Q: The target is a Pumilio-family RNA binding repeat protein from Rhabditida.

Target sequence: MESIDESLQLEILREMEGHVLKCVKDQNGNHVVQKVIEKVKPERLQFIINTFTKNGPDTITQLSMHPYGCRVIQRVLEHCSEEQKRPVLEALHANMSTLIVDQYGNYVVQHVIEHGSNQDRDRIVQESTTSYSIDDEGSVCELRRAENVGYS

Starting minibinder sequence: PSSSSFSSREELRELLEELRFAIMPYFMGKILDFGDDEEDAEKKKYYVAEYKKLKKIIDKLIELL

Predicted complex (target, then binder):
Amino acid sequence: MESIDESLQLEILREMEGHVLKCVKDQNGNHVVQKVIEKVKPERLQFIINTFTKNGPDTITQLSMHPYGCRVIQRVLEHCSEEQKRPVLEALHANMSTLIVDQYGNYVVQHVIEHGSNQDRDRIVQESTTSYSIDDEGSVCELRRAENVGYS
Amino acid sequence: PSSSSFSSREELRELLEELRFAIMPYFMGKILDFGDDEEDAEKKKYYVAEYKKLKKIIDKLIELL
Repeated sequence: MESIDESLQLEILREMEGHVLKCVKDQNGNHVVQKVIEKVKPERLQFIINTFTKNGPDTITQLSMHPYGCRVIQRVLEHCSEEQKRPVLEALHANMSTLIVDQYGNYVVQHVIEHGSNQDRDRIVQESTTSYSIDDEGSVCELRRAENVGYS
Repeated sequence: PSSSSFSSREELRELLEELRFAIMPYFMGKILDFGDDEEDAEKKKYYVAEYKKLKKIIDKLIELL
């Protein structure tokens, strides 16, 4: 019938509600959040996704540049449903130029490149090269993952 | 205002709230690390009970402030 483990999982989820962001940024709590994302059915994770996305893209961007938050974002990209990941991916795209150069955010971007859809990979390429602004202008340099091919 | 007693009460509340938050990831982390066999199921029940007991005590202390 009902699994005792499922009942315990629901208790854990209930205790986490209201504390998700604090847990994600906590030295111990981020591991709990990651483990929950790994072990719990995606449909019971919606409250976590909602916490990350309800106020626009800034929360996802902030977490992706956080030493513990970036790991949690990667677990979301690995274990949540495609419907749940889409708003997370859209938030990442909204601030891609900032994430690409960040010491933690770049690993979130690499994760999307390696495991994401062709559409998301193509968008990242365009978002990266657009950040350079290569018009006759001056090829100012550099920076991001140069795997970009300068476009004009 | 002096506040020393007022300040101490607010400070105690903050410490209790911090403690209440701190016990949650510790106990939940322990519970999530256990496996599915019967010995681990008993350990999970024990840690859930201890968490609830501690949280109840902390909540009551906060309420008494």

A: All structures and binding outcomes discussed here are computed, not measured.

Q: The first design changes the binder's phenylalanine 21 to glutamine. Is that predicted to disrupt association with the target?

A: Phe21, in the binder's first helix, rests against the target's His19, Lys22, Cys23 and Asp26. Yes, predicted association is disrupted, so the starting sequence remains the current lead. The variant cannot be placed on the target reliably, leaving its contacts unknown. A flexible, polar amide probably makes a poor substitute for the ring's broad nonpolar face.

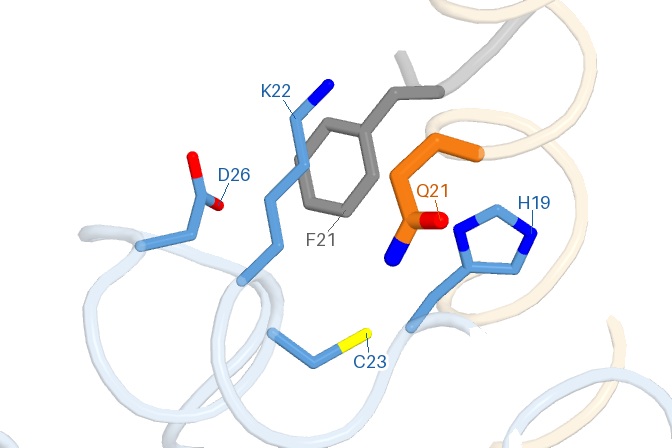
Phenylalanine 21 to glutamine, with the old side chain in gray, the new one in orange, and the target's His19, Lys22, Cys23 and Asp26 in blue. In every panel, a dashed line is a polar contact in that particular model; the discussion ignores those that don't recur across predictions.

Q: If we change phenylalanine 21 to tyrosine, at that same patch, would you expect a stronger or weaker binder?

A: Weaker, by prediction, so Phe21 stays. Again, no trustworthy arrangement emerges. Tyrosine keeps the ring and adds only a hydroxyl, which suggests that being aromatic is not enough. With both replacements faring worse, this spot may be unsuited to a polar tip.

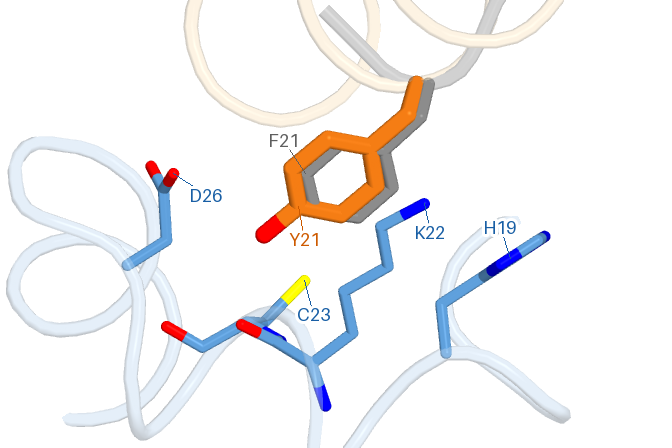
Phenylalanine 21 to tyrosine, beside the target's His19, Lys22, Cys23 and Asp26.

Q: What does changing aspartate 33 to isoleucine do to predicted affinity?

A: Asp33, in the first helix, forms a salt bridge with the target's Lys35. The substitution lowers predicted affinity and is dropped. Where this variant sits is uncertain, but isoleucine cannot pair with a positive charge, so losing the bridge is a likely cause.

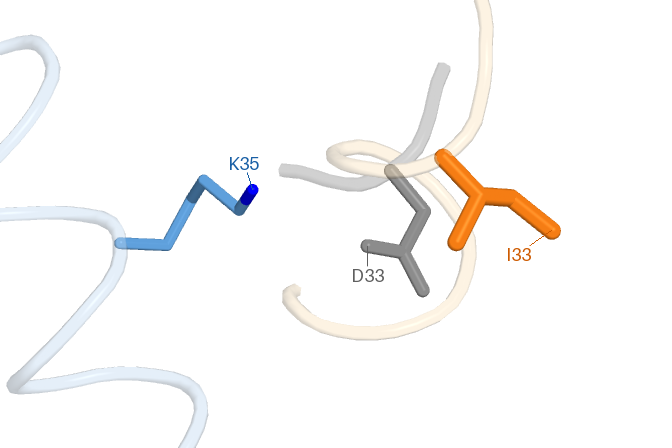
Aspartate 33 to isoleucine, near the target's Lys35.

Q: Can valine 48 to phenylalanine be regarded as beneficial for modelled engagement of the target?

A: Val48, in the second helix, touches the target's Leu8. Yes, the substitution is predicted to be beneficial, and this design becomes the current lead. Phe48 keeps Leu8 and also reaches the target's Glu11, Ile12 and Glu15. The larger ring plausibly covers more of that helix face, including the nonpolar stems of the glutamates. This seems to outweigh the binder's Ile31 losing contact with Ile12 and its Lys52 losing a salt bridge to Glu11.

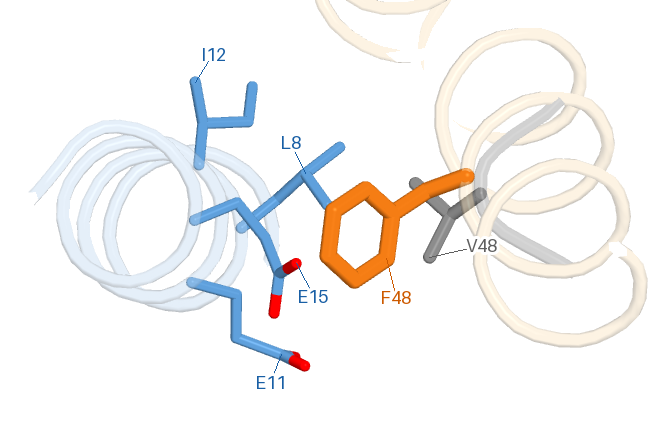
Valine 48 to phenylalanine, with the target's Leu8, Glu11, Ile12 and Glu15.

Q: Would methionine 28 to isoleucine hurt the binder's predicted grip?

A: Met28, in the first helix, lies against the target's Ile12 and Val32. No, the grip is predicted to improve, and Ile28 joins Phe48 in the current lead. It touches the same hydrophobic residues, perhaps fitting them with less flexibility to give up. Elsewhere, the binder's Asp36 and Lys44 pick up the target's Ser3, while its Met24, Pro25 and Leu32 lose some packing, so the contacts offer no clear explanation.

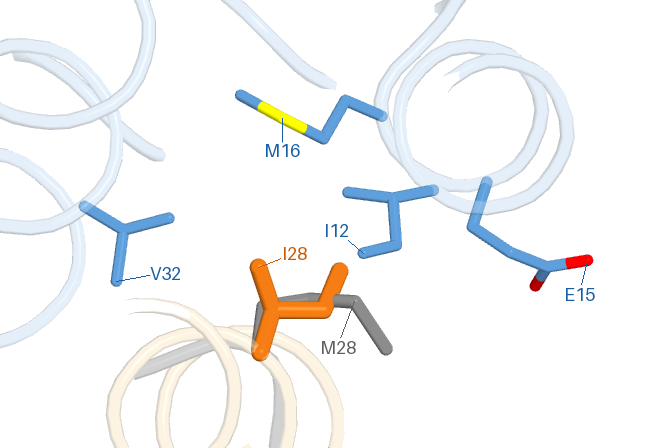
Methionine 28 to isoleucine, among the target's Ile12, Glu15, Met16 and Val32.

Q: What is the predicted binding consequence of proline 25 to valine?

A: Pro25 sits in the first helix against the target's Gly29. Improvement is the prediction, and Val25 is carried into the current lead. It touches the target's Asn28 as well as Gly29, while the binder's Ile28 gains the target's Met16 and its Lys55 gains Glu15. Valine may fill the space over the glycine better, and it restores a backbone NH that could steady the helix.

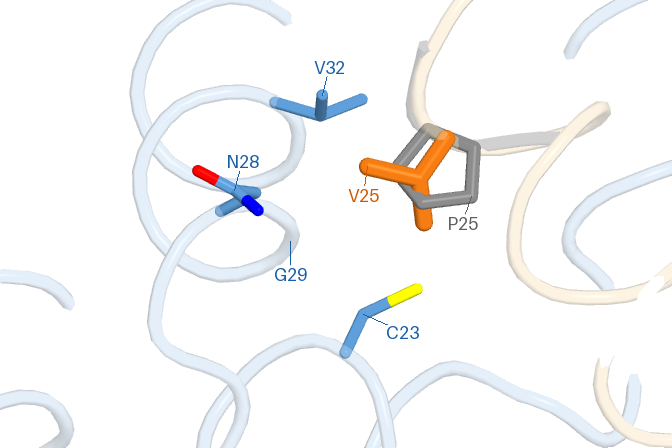
Proline 25 to valine, with the target's Cys23, Asn28, Gly29 and Val32.

Q: Does phenylalanine 34 to leucine disrupt the modelled association?

A: Phe34, in the binder's loop, only grazes the target's Lys39. No, predicted association is essentially unaffected, and the current lead stands. Leu34 is just as peripheral, which probably explains the tolerance. The binder's Lys44 gains a salt bridge to the target's Asp5 and its Lys45 meets Ile4, but its Asp36 also approaches the like-charged Asp5.

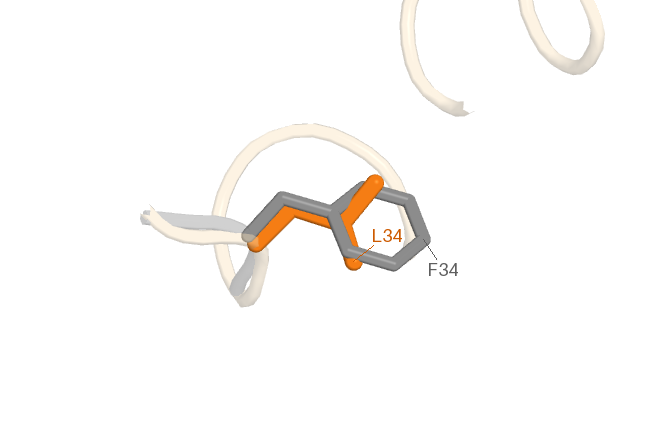
Phenylalanine 34 to leucine, with no target residue near enough to show.

Q: With glutamate 38 to aspartate, would you expect a stronger or weaker binder?

A: Glu38, in the second helix, has no lasting contact with the target. Neither: predicted binding is comparable, and Glu38 stays. Aspartate finds no partner either, and shortening a side chain away from the interface while keeping its charge presumably changes little.

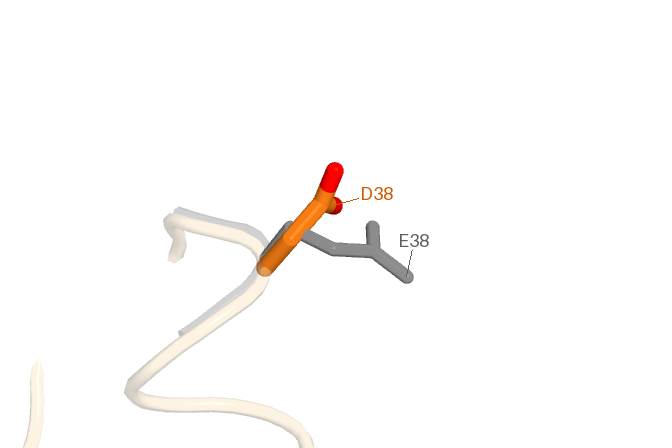
Glutamate 38 to aspartate, with no target residue in the immediate vicinity.

Q: What does aspartate 37 to serine do to computed affinity?

A: Asp37 is a loop residue without a consistent target partner. Computed affinity holds steady, so the substitution is not kept. Ser37 also stays clear of the target, suggesting that the charge here matters little to the interface.

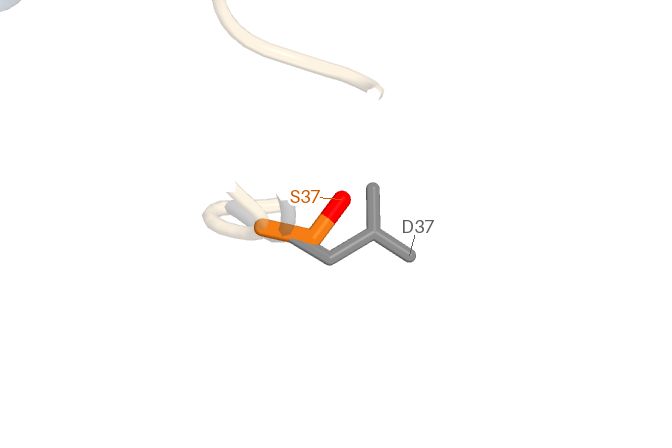
Aspartate 37 to serine, with the target too distant to be drawn.

Q: Can lysine 45 to glutamate be considered beneficial for predicted engagement?

A: Lys45, in the second helix, just brushes the target's Leu8. No, the substitution is predicted to be inconsequential, and the current lead is unchanged. Glu45 skims the target's Ile4 and Leu8. Neither side chain forms a salt bridge to the target, which may be why reversing the charge does so little.

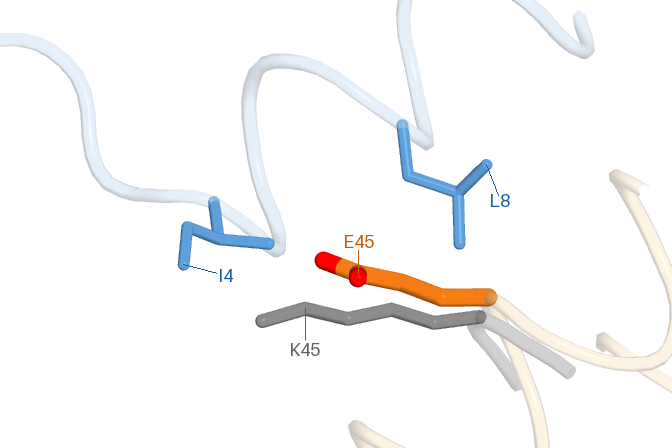
Lysine 45 to glutamate, near the target's Ile4 and Leu8.

Q: Would leucine 32 to arginine hurt the modelled grip?

A: Leu32, in the first helix, leans on the target's Lys35 and makes a backbone hydrogen bond to its Lys39. Yes, binding is predicted to weaken greatly, so Leu32 stays. Arg32 still touches Lys35, but the hydrogen bond disappears and the binder's Ile28 loses the target's Met16. A positive charge beside these lysines and the target's nonpolar Val36 is probably unfavorable enough to shift the helix.

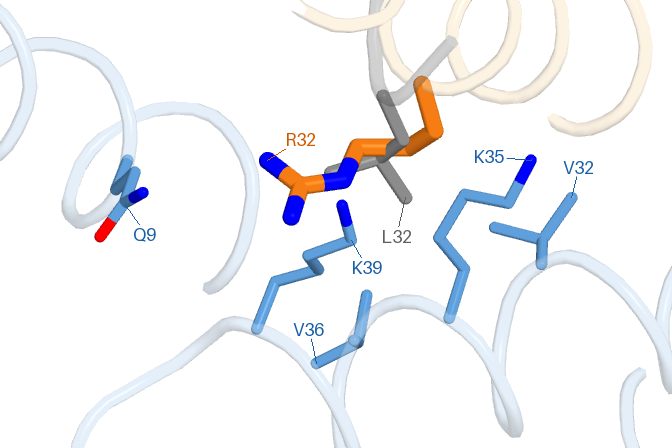
Leucine 32 to arginine, with the target's Gln9, Val32, Lys35, Val36 and Lys39.

Q: What verdict describes the predicted binding consequence of alanine 41 to leucine?

A: Ala41, in the second helix, makes only glancing contact with the target's Asp5. The word for the predicted effect is "none", and Ala41 is retained. Leu41 does settle against the target's Ile4 and Asp5, but packing at this edge may be too exposed to add much.

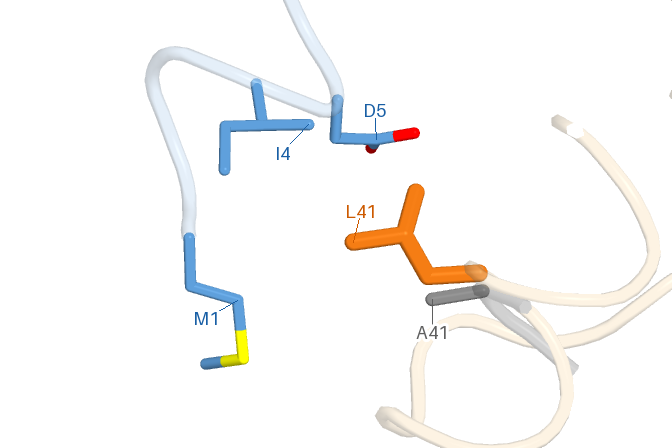
Alanine 41 to leucine, beside the target's Met1, Ile4 and Asp5.

Q: Is lysine 44 to alanine expected to disrupt association?

A: In the current lead, Lys44 of the second helix scarcely reaches the target's Leu8. No, predicted association is about the same, and Lys44 stays. Ala44 has similarly faint contact with Leu8. The lysine's salt bridge to the target's Asp5 comes and goes among comparable designs, so it is probably dispensable.

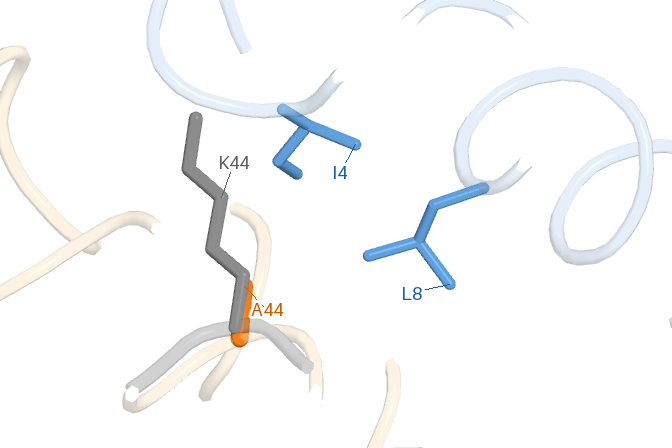
Lysine 44 to alanine, with the target's Ile4 and Leu8.

Q: If we change lysine 52 to leucine, is the predicted result a stronger or weaker binder?

A: Lys52, in the second helix, now forms a salt bridge with the target's Glu15. Neither: predicted binding is much as before, and the current lead holds. Leu52 has no stable target contact, while the binder's Lys44 pairs with the target's Asp5 and its Lys45 meets Ile4. Those gains may compensate, or the lost bridge may simply be worth little.

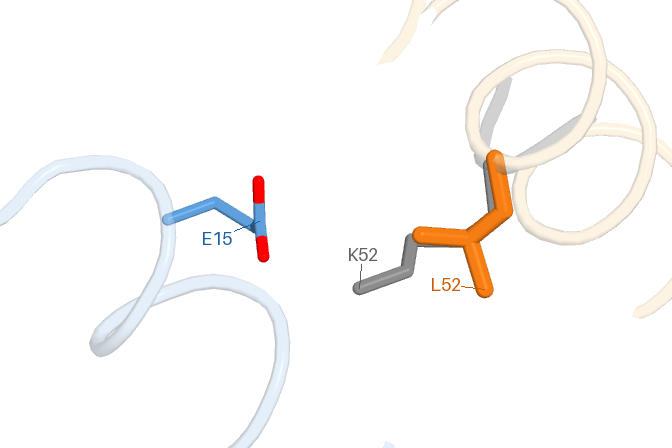
Lysine 52 to leucine, near the target's Glu15.

Q: What does leucine 32 to methionine do to predicted affinity?

A: This again replaces the leucine that meets the target's Lys35 and Lys39. Nothing meaningful happens to predicted affinity, so Leu32 remains. Met32 preserves the backbone hydrogen bond and lies along the target's Lys35, Val36 and Lys39. Together with the arginine result, this suggests that staying uncharged and nonpolar matters more here than extra reach.

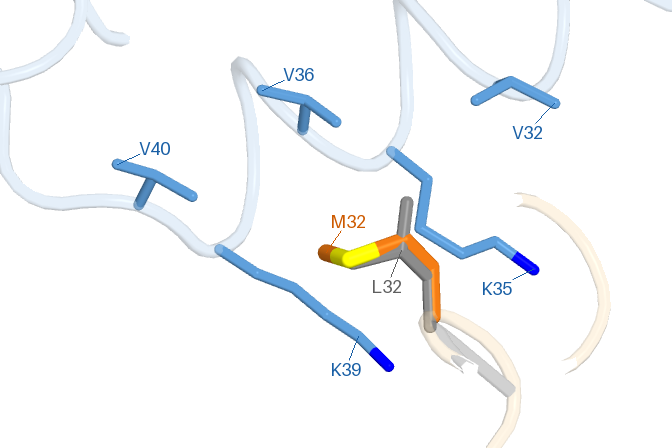
Leucine 32 to methionine, among the target's Val32, Lys35, Val36, Lys39 and Val40.

Q: Can lysine 45 to isoleucine be called beneficial for computed engagement?

A: Lys45 has only its light contact with the target's Leu8. No, the computed effect is negligible, and the substitution is left out. Ile45 merely grazes the target's Ile4 and Leu8, as glutamate does, so the position seems too far out for its chemistry to count.

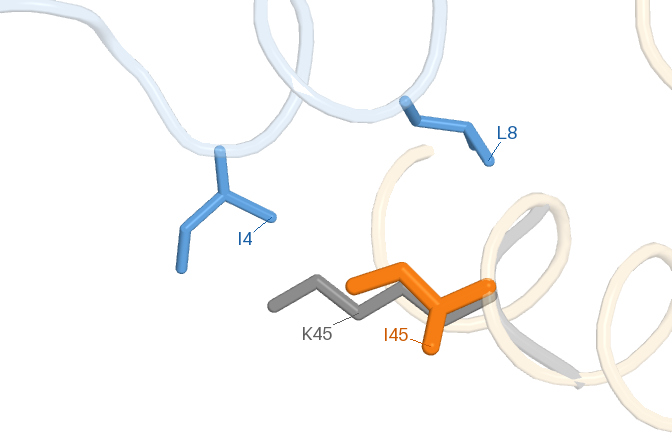
Lysine 45 to isoleucine, beside the target's Ile4 and Leu8.

Q: Would lysine 56 to glutamate hurt the predicted grip?

A: Lys56, in the second helix, makes no persistent contact with the target. No, binding is expected to hold steady, and Lys56 is kept. Glu56 likewise has no partner, so the reversed charge is probably too remote to matter.

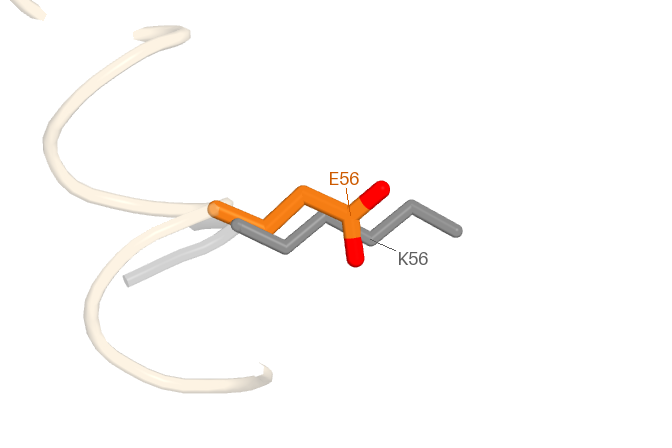
Lysine 56 to glutamate, with no target residue close enough to appear.

Q: Which design comes out best overall?

A: The one combining valine 48 to phenylalanine, methionine 28 to isoleucine and proline 25 to valine. It is predicted to bind far better than the start, and its interface is modelled with confidence.

Final sequence: PSSSSFSSREELRELLEELRFAIMVYFIGKILDFGDDEEDAEKKKYYFAEYKKLKKIIDKLIELL

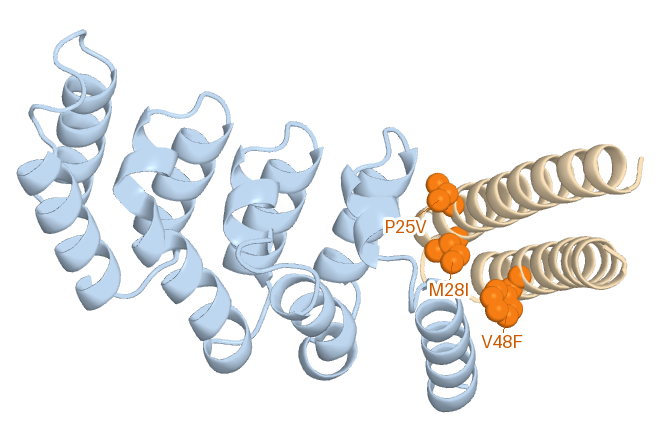
The whole final complex, with the target in pale blue, the binder in pale orange, and the substituted Val25, Ile28 and Phe48 as orange spheres.

Q: What does this target want from a binder?

A: The predictions favor a nonpolar core supplied by both binder helices. On the first, that means Phe21 against the target's Lys22, Cys23 and Asp26, a compact Val25 over its Asn28 and Gly29, a branched Ile28 against its Ile12, Met16 and Val32, and leucine or methionine at position 32, keeping the backbone hydrogen bond to its Lys39. On the second, they favor the broad ring of Phe48 across the target's Leu8, Glu11, Ile12 and Glu15.

Beside that core, they favor an acidic Asp33 paired with the target's Lys35. The binder's Glu18, Met24 and Ile31 also meet the target's Lys22, His19 and Ile12, respectively, and its Tyr51 and Lys55 meet Glu15, though no substitution tests their importance.

The predictions argue against glutamine or tyrosine at binder position 21, trading the charge at 33 for a hydrophobic side chain, and especially arginine at 32. The substitutions tried at 34, 37, 38, 41, 44, 45, 52 and 56 make little predicted difference, even where they add packing or remove a salt bridge.